A small binder on the surface of a type 11 methyltransferase

The binder covered a surface made of a short helix and a neighbouring set of largely hydrophobic strands, bordered by the amino terminus and by loops bearing acidic and aromatic side chains. The target was a type 11 methyltransferase from Alphaproteobacteria, possibly a single domain of it. Every structure and binding outcome here was predicted, and none was measured.

Target sequence: MGDYLTLEPSAGTGQLARALIAAGHSPQELTMIERHHALAAALRKIGPTIHRCFLDYAEDVKGRAVFPRIVMNPPFRDVRKHIEAAHSLLDRGGHMEPATLVALVPVTFEHPEAEHLETLPPDTFSTARVHTKIIRIRR

Starting binder, 69 residues: RLRRLLPRRARRRMRLMMRLEMSDGKTLFIFPPTADGSMTPADARAFSAENGGAIVVWYDAENRAHRAR

Predicted structure:
Amino acid sequence: MGDYLTLEPSAGTGQLARALIAAGHSPQELTMIERHHALAAALRKIGPTIHRCFLDYAEDVKGRAVFPRIVMNPPFRDVRKHIEAAHSLLDRGGHMEPATLVALVPVTFEHPEAEHLETLPPDTFSTARVHTKIIRIRR
Amino acid sequence: RLRRLLPRRARRRMRLMMRLEMSDGKTLFIFPPTADGSMTPADARAFSAENGGAIVVWYDAENRAHRAR
């Protein structure tokens, strides 16, 4: 368990990262991207962290770095850009199983390769009326 | 599905944050804290059993991660 190199773009406060580690994922095989300095510093206590804007990082390493697993909760204002950037880094990296990108996105988001995994109940307690779903893209 | 007969309140307490497959083929379900309180260990074990022995991680009100399967 946890032998897949995993990218978490826009890792924020690390809620997904900490859950992966609690599930048994090796922290050393998790790469987190976070643009905010203080958040990135805190994430480094959890595992490898790159203090950059993910869109800039992805453009910089395109064609050189690949990730067999990507788990993300992207900013919804730019969800398409973040999904496409992550998709460009998705590759089996020598594994026999397909590479997987799993993302939380607005229910209105469409992508021709996306599989629907789960529609989430609306979170009406926040200030935003955002209806979300979980999608998977495999390569 | 067995859960489609559950009351509305029960479904809301099981709100999912993320779902993915681990490298060993097991499914991981992640639940955030809820406004109604955190998922209990018994809820997590029941959810895991109903989902093929899936790994369940949830967060309590103090933002601490817990694991069950």
């Amino acid at each position: 368990m946890g032998d897949y190199l995993t990218l978490e773009p826009s890792a924020g406060t690390g809620q997904l990262a900490r859950a992966l580690i609690a599930a048994g994922h090796s922290p050393q095989e998790l790469t987190m991207i976070e643009r905010h300095h203080a958040l990135a510093a805190a994430l480094r206590k959890i595992g490898p962290t790159i203090h950059r804007c993910f869109l800039d990082y992805a453009e910089d390493v395109k064609g050189r770095a690949v990730f067999p697993r990507i788990v993300m909760n992207p900013p919804f204002r730019d969800v398409r850009k973040h999904i496409e950037a992550a998709h460009s880094l998705l590759d089996r990296g020598g594994h026999m199983e397909p590479a997987t990108l799993v993302a939380l996105v607005p229910v209105t988001f469409e992508h021709p390769e996306a599989e629907h995994l789960e529609t989430l109940p609306p979170d009406t307690f926040s200030t935003a009326r955002v209806h979300t779903k979980i999608i998977r893209i495999r390569r | 599905r067995l859960r489609r007969l559950l009351p509305r309140r029960a479904r809301r307490r099981m709100r999912l944050m993320m779902r993915l497959e681990m490298s060993d083929g097991k499914t991981l379900f992640i639940f955030p804290p809820t406004a109604d309180g955190s998922m209990t260990p018994a809820d997590a074990r029941a959810f895991s059993a109903e989902n093929g022995g899936a790994i369940v991680v949830w967060y309590d009100a103090e933002n601490r991660a817990h694991r069950a399967r």

The binder's first strand lay across the target's Leu16, Leu20, Val71, Val102 and Ile134, while its other strands met the helix around Ala19, Ala22 and Ala23. Each mutant carried one change and was compared with the baseline, the best design up to that point.

The first mutant had lysine in place of the binder's Glu21, whose backbone was hydrogen bonded to the target's Arg69. Predicted binding was sharply reduced. The mutant had no reliable docked position. A backbone bond need not depend on the side chain, so the likelier trouble was a positive charge brought close to the target's Arg136.

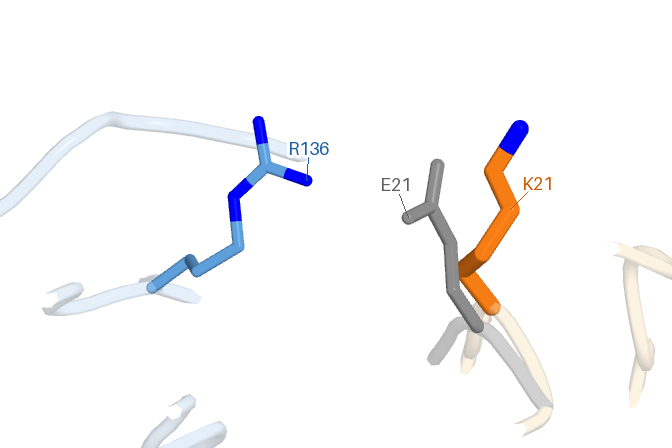
Lysine in place of Glu21 near Arg136, with the old side chain gray, the new one orange and target residues blue. Dashes in these pictures mark polar contacts in a single prediction; only those that persist from model to model count as bonds in the text.

Next came glycine in place of Ile55, a third-strand residue resting against the target's Ala23. The modelled interface deteriorated badly, and the binder could not be placed with confidence. Glycine removes the hydrophobic contact and makes a strand more flexible, and either could have been responsible.

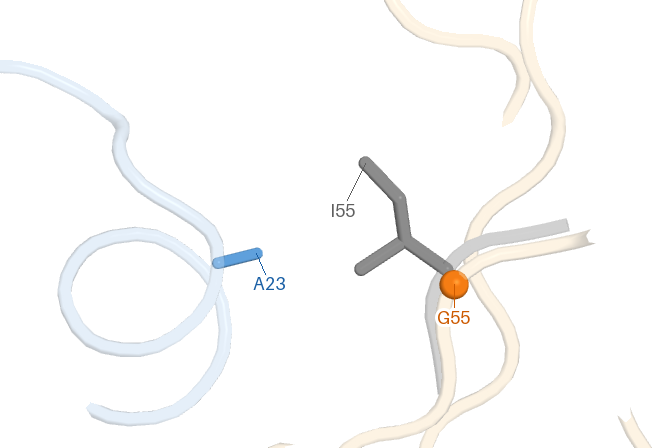
Glycine in place of Ile55, beside the target's Ala23.

Asparagine was then put in place of Asp24, a binder loop residue with no consistent target contact. This mutant was predicted to bind much more weakly. It had no dependable pose, and the contacts did not explain why. The two side chains are nearly the same shape, so the negative charge may have mattered, perhaps to the loop itself.

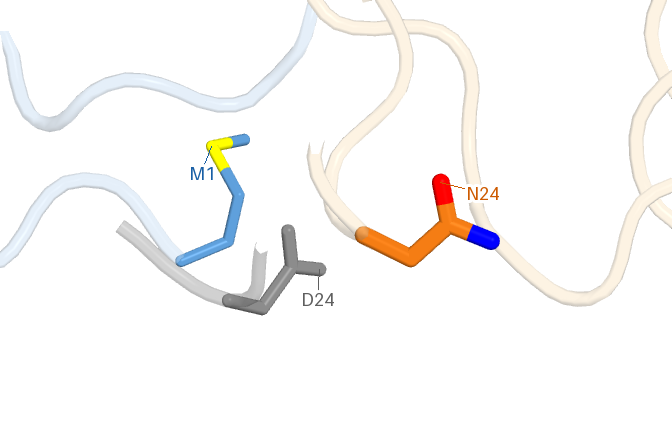
Asparagine in place of Asp24, overlaid on the earlier pose near the target's Met1.

In the binder's fourth strand, leucine was tried in place of Arg67, which lay against the target's Ala23. Predicted affinity fell steeply, leaving the docking uncertain. Leucine can cover an alanine, but it cannot offer hydrogen bonds to the exposed carbonyls at the end of a helix, which may have been part of arginine's job.

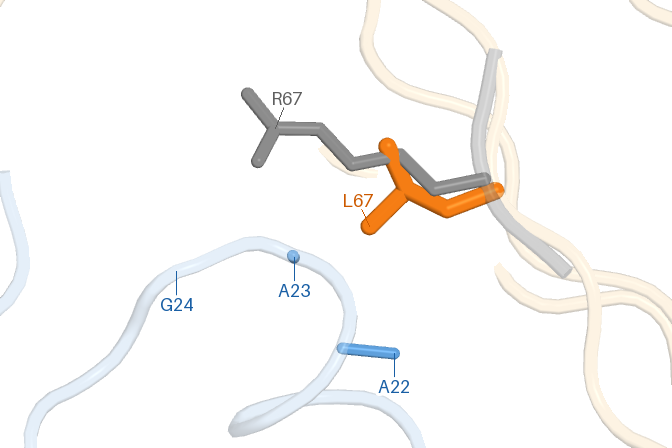
Leucine in place of Arg67, overlaid on the earlier pose by the target's Ala22, Ala23 and Gly24.

Another mutant had proline in place of Ala35, in a binder loop touching the target's Phe125. Predicted binding improved, and this became the baseline. Proline kept the contact, while the binder's Arg15 gained a salt bridge to Asp123 and its Met22 reached the target's Ala23. A proline ring sits well against an aromatic ring, and it may also have stiffened the loop.

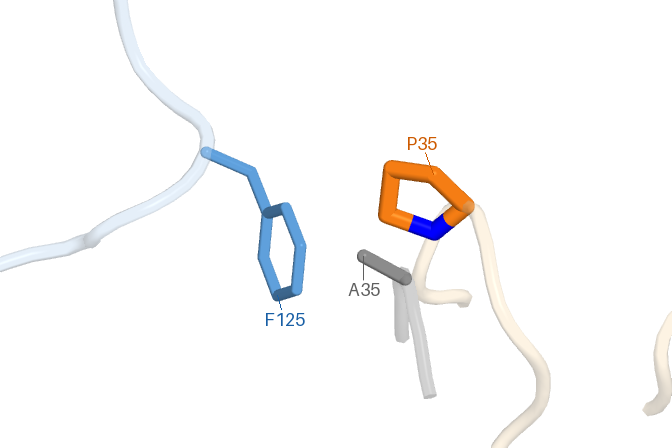
Proline in place of Ala35 at the target's Phe125, with the old binder overlaid on the new pose.

Glutamate was then tested in place of the binder's Arg15, the first-strand residue lying against the target's Asp123 and paired with its charge. The mutant scored far below the baseline. Glutamate only grazed the target's Pro121, and new hydrogen bonds to its Arg69 and Arg18 did not compensate. An attraction to Asp123 had presumably become a repulsion.

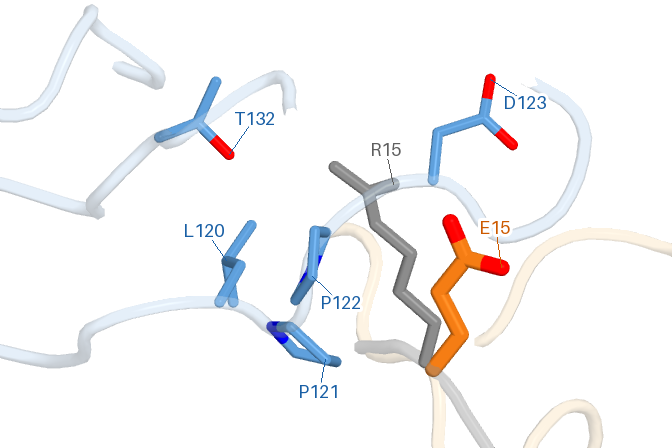
Glutamate in place of Arg15, by the target's Leu120, Pro121 and Asp123.

Phenylalanine in place of the same Arg15 set an aromatic ring opposite Asp123. Predicted binding was again greatly reduced, this time with no settled pose. Simply losing the positive charge, without reversing it, seemed costly beside this acidic loop.

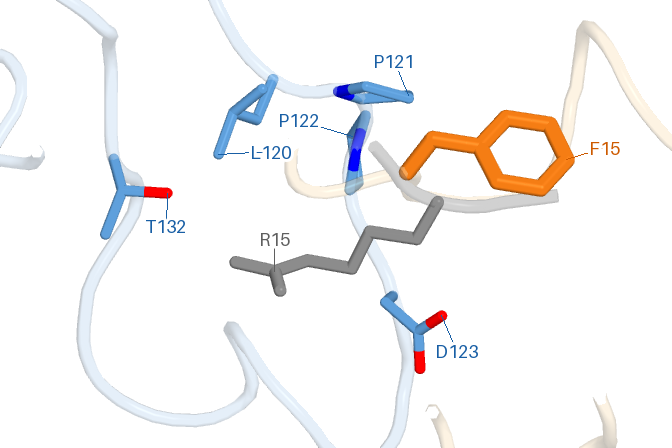
Phenylalanine in place of Arg15, by the target's Leu120, Pro121 and Asp123.

In the second strand, phenylalanine went in place of the binder's Leu28, which touched the target's Ala23. The modelled interface deteriorated severely, and no trustworthy arrangement emerged. Both residues are hydrophobic, so the larger, rigid ring was probably a poor fit against the helix.

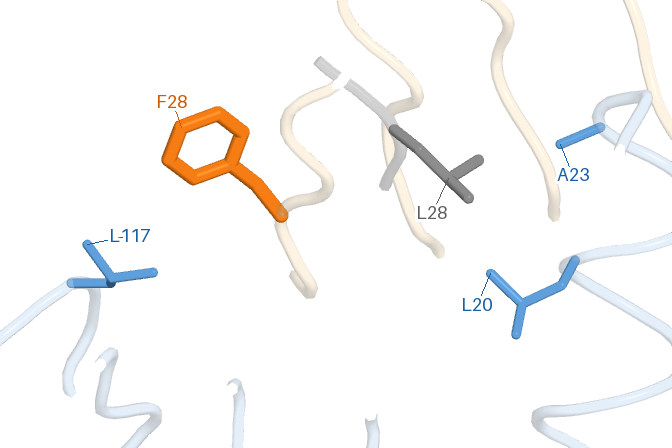
Phenylalanine in place of Leu28, overlaid on the earlier pose near the target's Leu20, Ala23 and Leu117.

The next change was glutamate in place of Asp43, in the binder's second helix and out of regular contact with the target. Predicted affinity rose, and the new baseline carried both Pro35 and Glu43. Glutamate made no lasting contact either. It generally suits a helix better than aspartate does, so the benefit may have come through the binder's own fold.

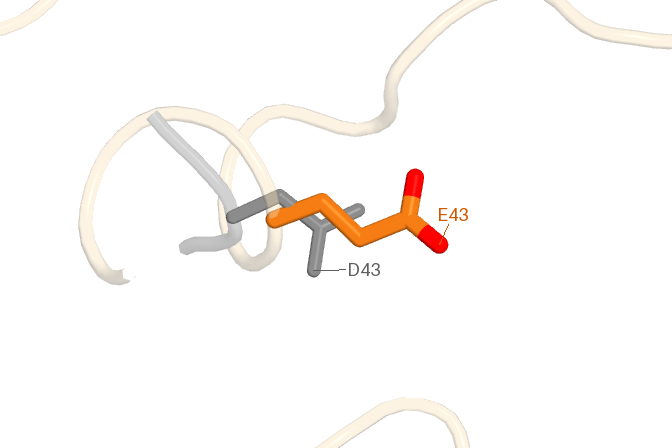
Glutamate in place of Asp43, with no target residue near enough to be drawn.

Histidine was introduced in place of Tyr59, a third-strand residue that hydrogen bonded to the backbone of the target's Gln15 and Ala19 and leaned on Gln15 and Arg18. The mutant was predicted to bind far more weakly. Histidine merely brushed Gln15 and Ala19, and the binder's Met22 and Leu28 both came away from the target's Leu20. The smaller, more polar ring probably covered the helix poorly.

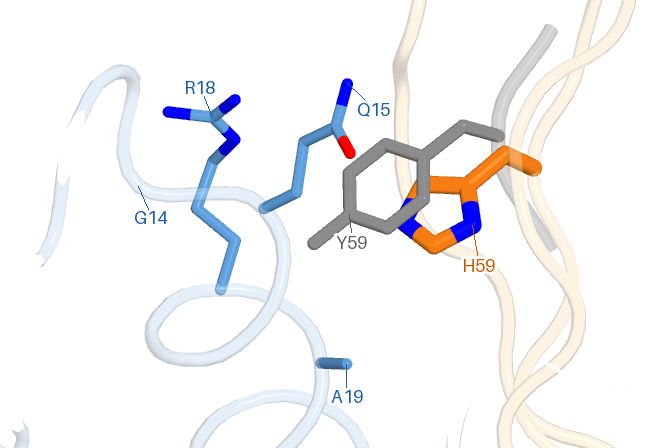
Histidine in place of Tyr59, facing the target's Gln15, Arg18 and Ala19.

Methionine in place of Arg15 offered a long, uncharged chain at a position that, in this baseline, rested on the target's Asp123. It scored well below the baseline. Methionine touched Asp123 and Thr124, and the binder's Arg19 and Glu21 gained polar contacts, but contacts with the target's Leu20 and Ala22 were lost. All three replacements for Arg15 lacked a positive charge, the simplest reading of their shared result, although the salt bridge did not appear in every baseline model.

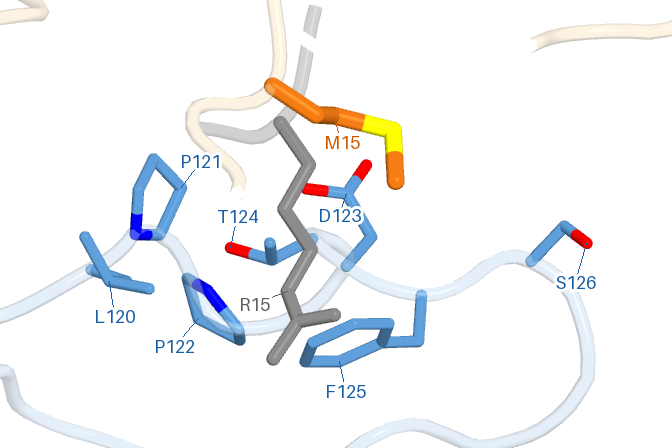
Methionine in place of Arg15, along the target's loop at Pro121, Asp123 and Thr124.

Back in the binder's loop, phenylalanine was put in place of Asp24, which had no regular partner on the target. Predicted affinity dropped a long way, and the binder's position became uncertain. With both a close mimic and a bulky ring faring badly, the aspartate seemed to serve a purpose that interface contacts did not reveal.

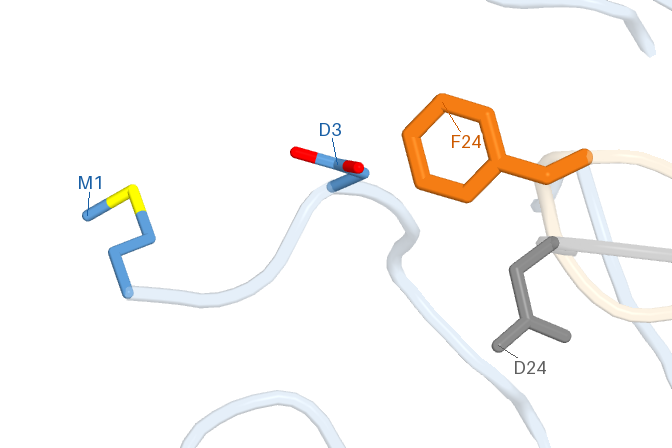
Phenylalanine in place of Asp24, near the target's Met1 and Asp3.

At the end of the first strand, phenylalanine was tried in place of Met22, which touched the target's Leu20 and Ala23. Predicted binding was essentially unchanged, so methionine stayed. The ring met the target's Met1, Leu20 and Arg69. The binder's Asp24 gained a hydrogen bond to the backbone of Met1, while its Leu16 lost touch with Glu118. There was apparently room for another large hydrophobic group.

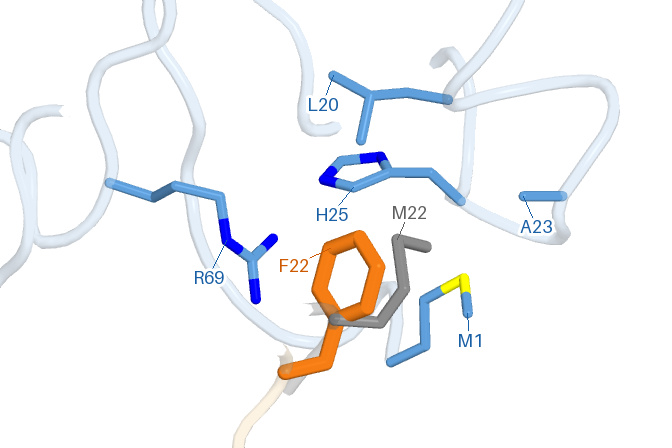
Phenylalanine in place of Met22, among the target's Met1, Leu20, Ala23 and Arg69.

Glutamine in place of Met22 presented an amide to the same Leu20 and Ala23. The modelled interface deteriorated markedly, with no convincing pose. Glutamine is about as long as methionine, so this site appeared to care more about hydrophobic character than exact shape.

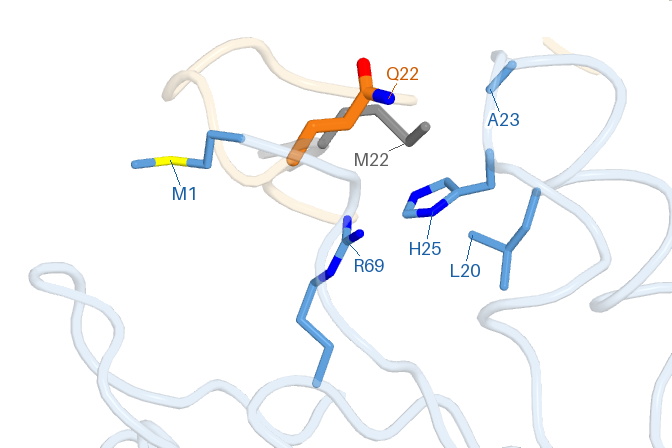
Glutamine in place of Met22, among the target's Met1, Leu20, Ala23 and Arg69.

In the binder's first helix, lysine went in place of Arg13, which touched and hydrogen bonded to the target's Thr124. The mutant scored level with the baseline and was not kept. Lysine held no consistent contact, though the binder's Arg19 reached Ile134 and its Ser23 bonded to the backbone of the target's Met1. The bond to Thr124 looked dispensable.

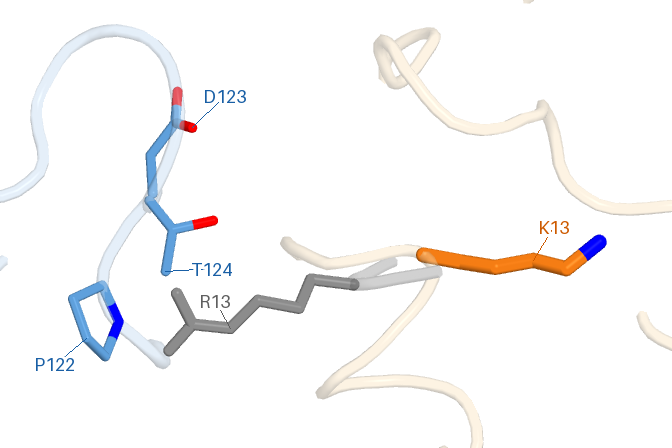
Lysine in place of Arg13, near the target's Pro122, Asp123 and Thr124.

Leucine was next put in place of Tyr59, with its backbone hydrogen bonds and its contacts with the target's Gln15 and Arg18. Predicted affinity hardly moved, and tyrosine was retained. Leucine lay against Gln15 without those bonds. The binder gained contacts with the target's Thr13, Arg18 and Ala23, while losing others with Val71, Leu20 and the same Arg18. Taken with histidine, this suggested that a nonpolar surface mattered more here than the hydroxyl.

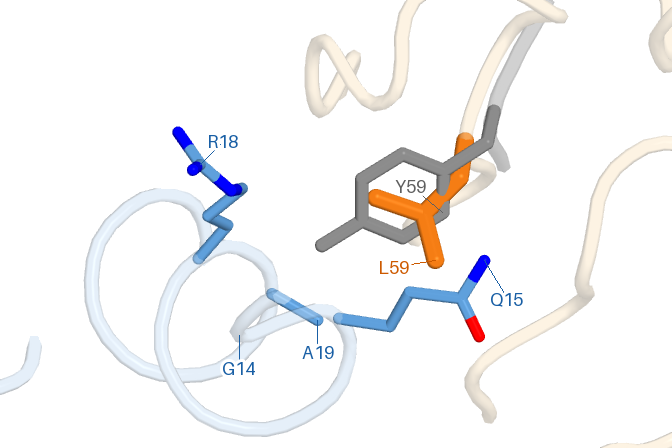
Leucine in place of Tyr59, facing the target's Gln15, Arg18 and Ala19.

Valine was then tested in place of Pro32, a second-strand binder residue without a persistent target contact. This mutant was predicted to bind more tightly and became the baseline. Valine only skimmed the target's Gln15. The binder's Glu21 gained a salt bridge to Arg136, and its Met22 left the target's Leu20. Valine favors strands and restores the backbone NH that proline lacks, so a more regular sheet was a plausible cause.

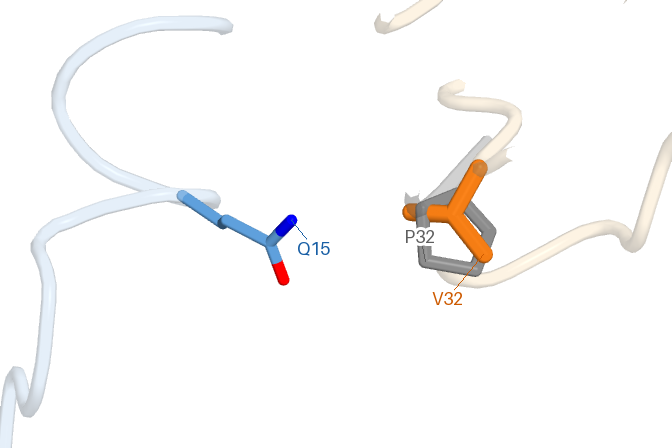
Valine in place of Pro32, near the target's Gln15.

Another first-strand change was phenylalanine in place of Met17, which lay on the target's Gln15 and Leu16. Predicted binding stayed about the same, and the baseline stood. The ring kept Leu16 and exchanged Gln15 for Leu104, apparently an even trade within a hydrophobic patch.

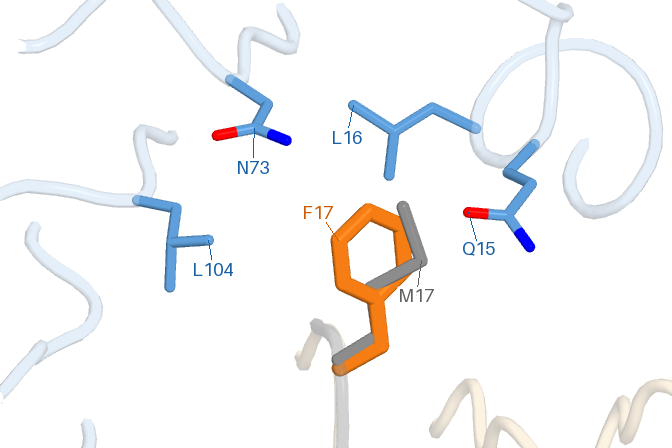
Phenylalanine in place of Met17, among the target's Gln15, Leu16, Asn73 and Leu104.

Lysine was also tried in place of Tyr59, at its seat on the target's Gln15, Arg18 and Ala19. The mutant scored far below the baseline and could not be docked reliably. A positive charge next to Arg18 was probably unwelcome, and the result fitted the preference for a largely nonpolar side chain suggested by histidine and leucine.

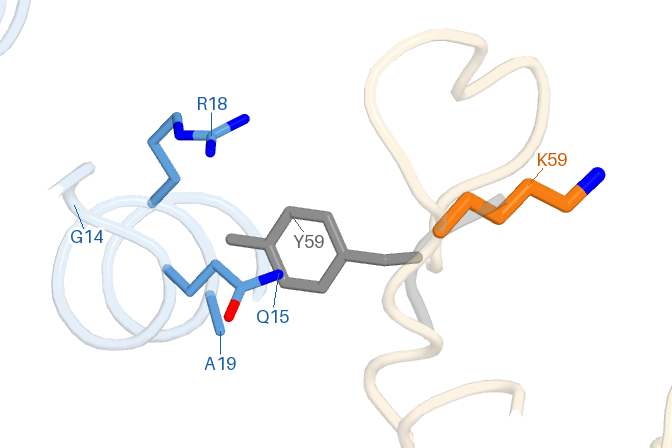
Lysine in place of Tyr59, overlaid on the earlier pose by the target's Gln15, Arg18 and Ala19.

The best design therefore combined Val32, Pro35 and Glu43. It was predicted to bind much more tightly than the starting binder, and its interface was modelled with confidence.

Final binder: RLRRLLPRRARRRMRLMMRLEMSDGKTLFIFVPTPDGSMTPAEARAFSAENGGAIVVWYDAENRAHRAR

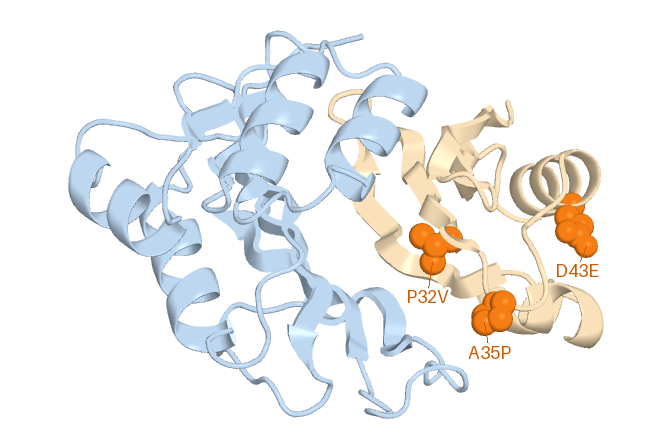
The final complex, with the target pale blue, the binder pale orange and the side chains that differ from the start as orange spheres.

For this target, the predictions favored a hydrophobic centre with matched charges around it. The binder's Leu16, Met17, Met18 and Leu20 covered the target's Leu16, Leu20, Val71, Val102, Leu120 and Ile134, although only Met17 among them was varied. Binder positions 17 and 22 accepted methionine or phenylalanine. Against the target's helix, the models preferred Leu28, Ile55, tyrosine or leucine at 59, and Arg67, which in the final design bonded to the backbone of Ala22 and Ala23. At the rim, the binder's Arg15 paired with Asp123, its Glu21 with Arg136 and its untested Arg19 with Glu118, while Pro35 sat on Phe125.

The predictions also favored residues suited to the binder's own structure, valine in the strand at 32 and glutamate in the helix at 43, along with keeping Asp24. They argued against losing the positive charge at 15, reversing the charge at 21, glutamine at 22, histidine or lysine at 59, an aromatic ring at 28, glycine at 55 and leucine at 67.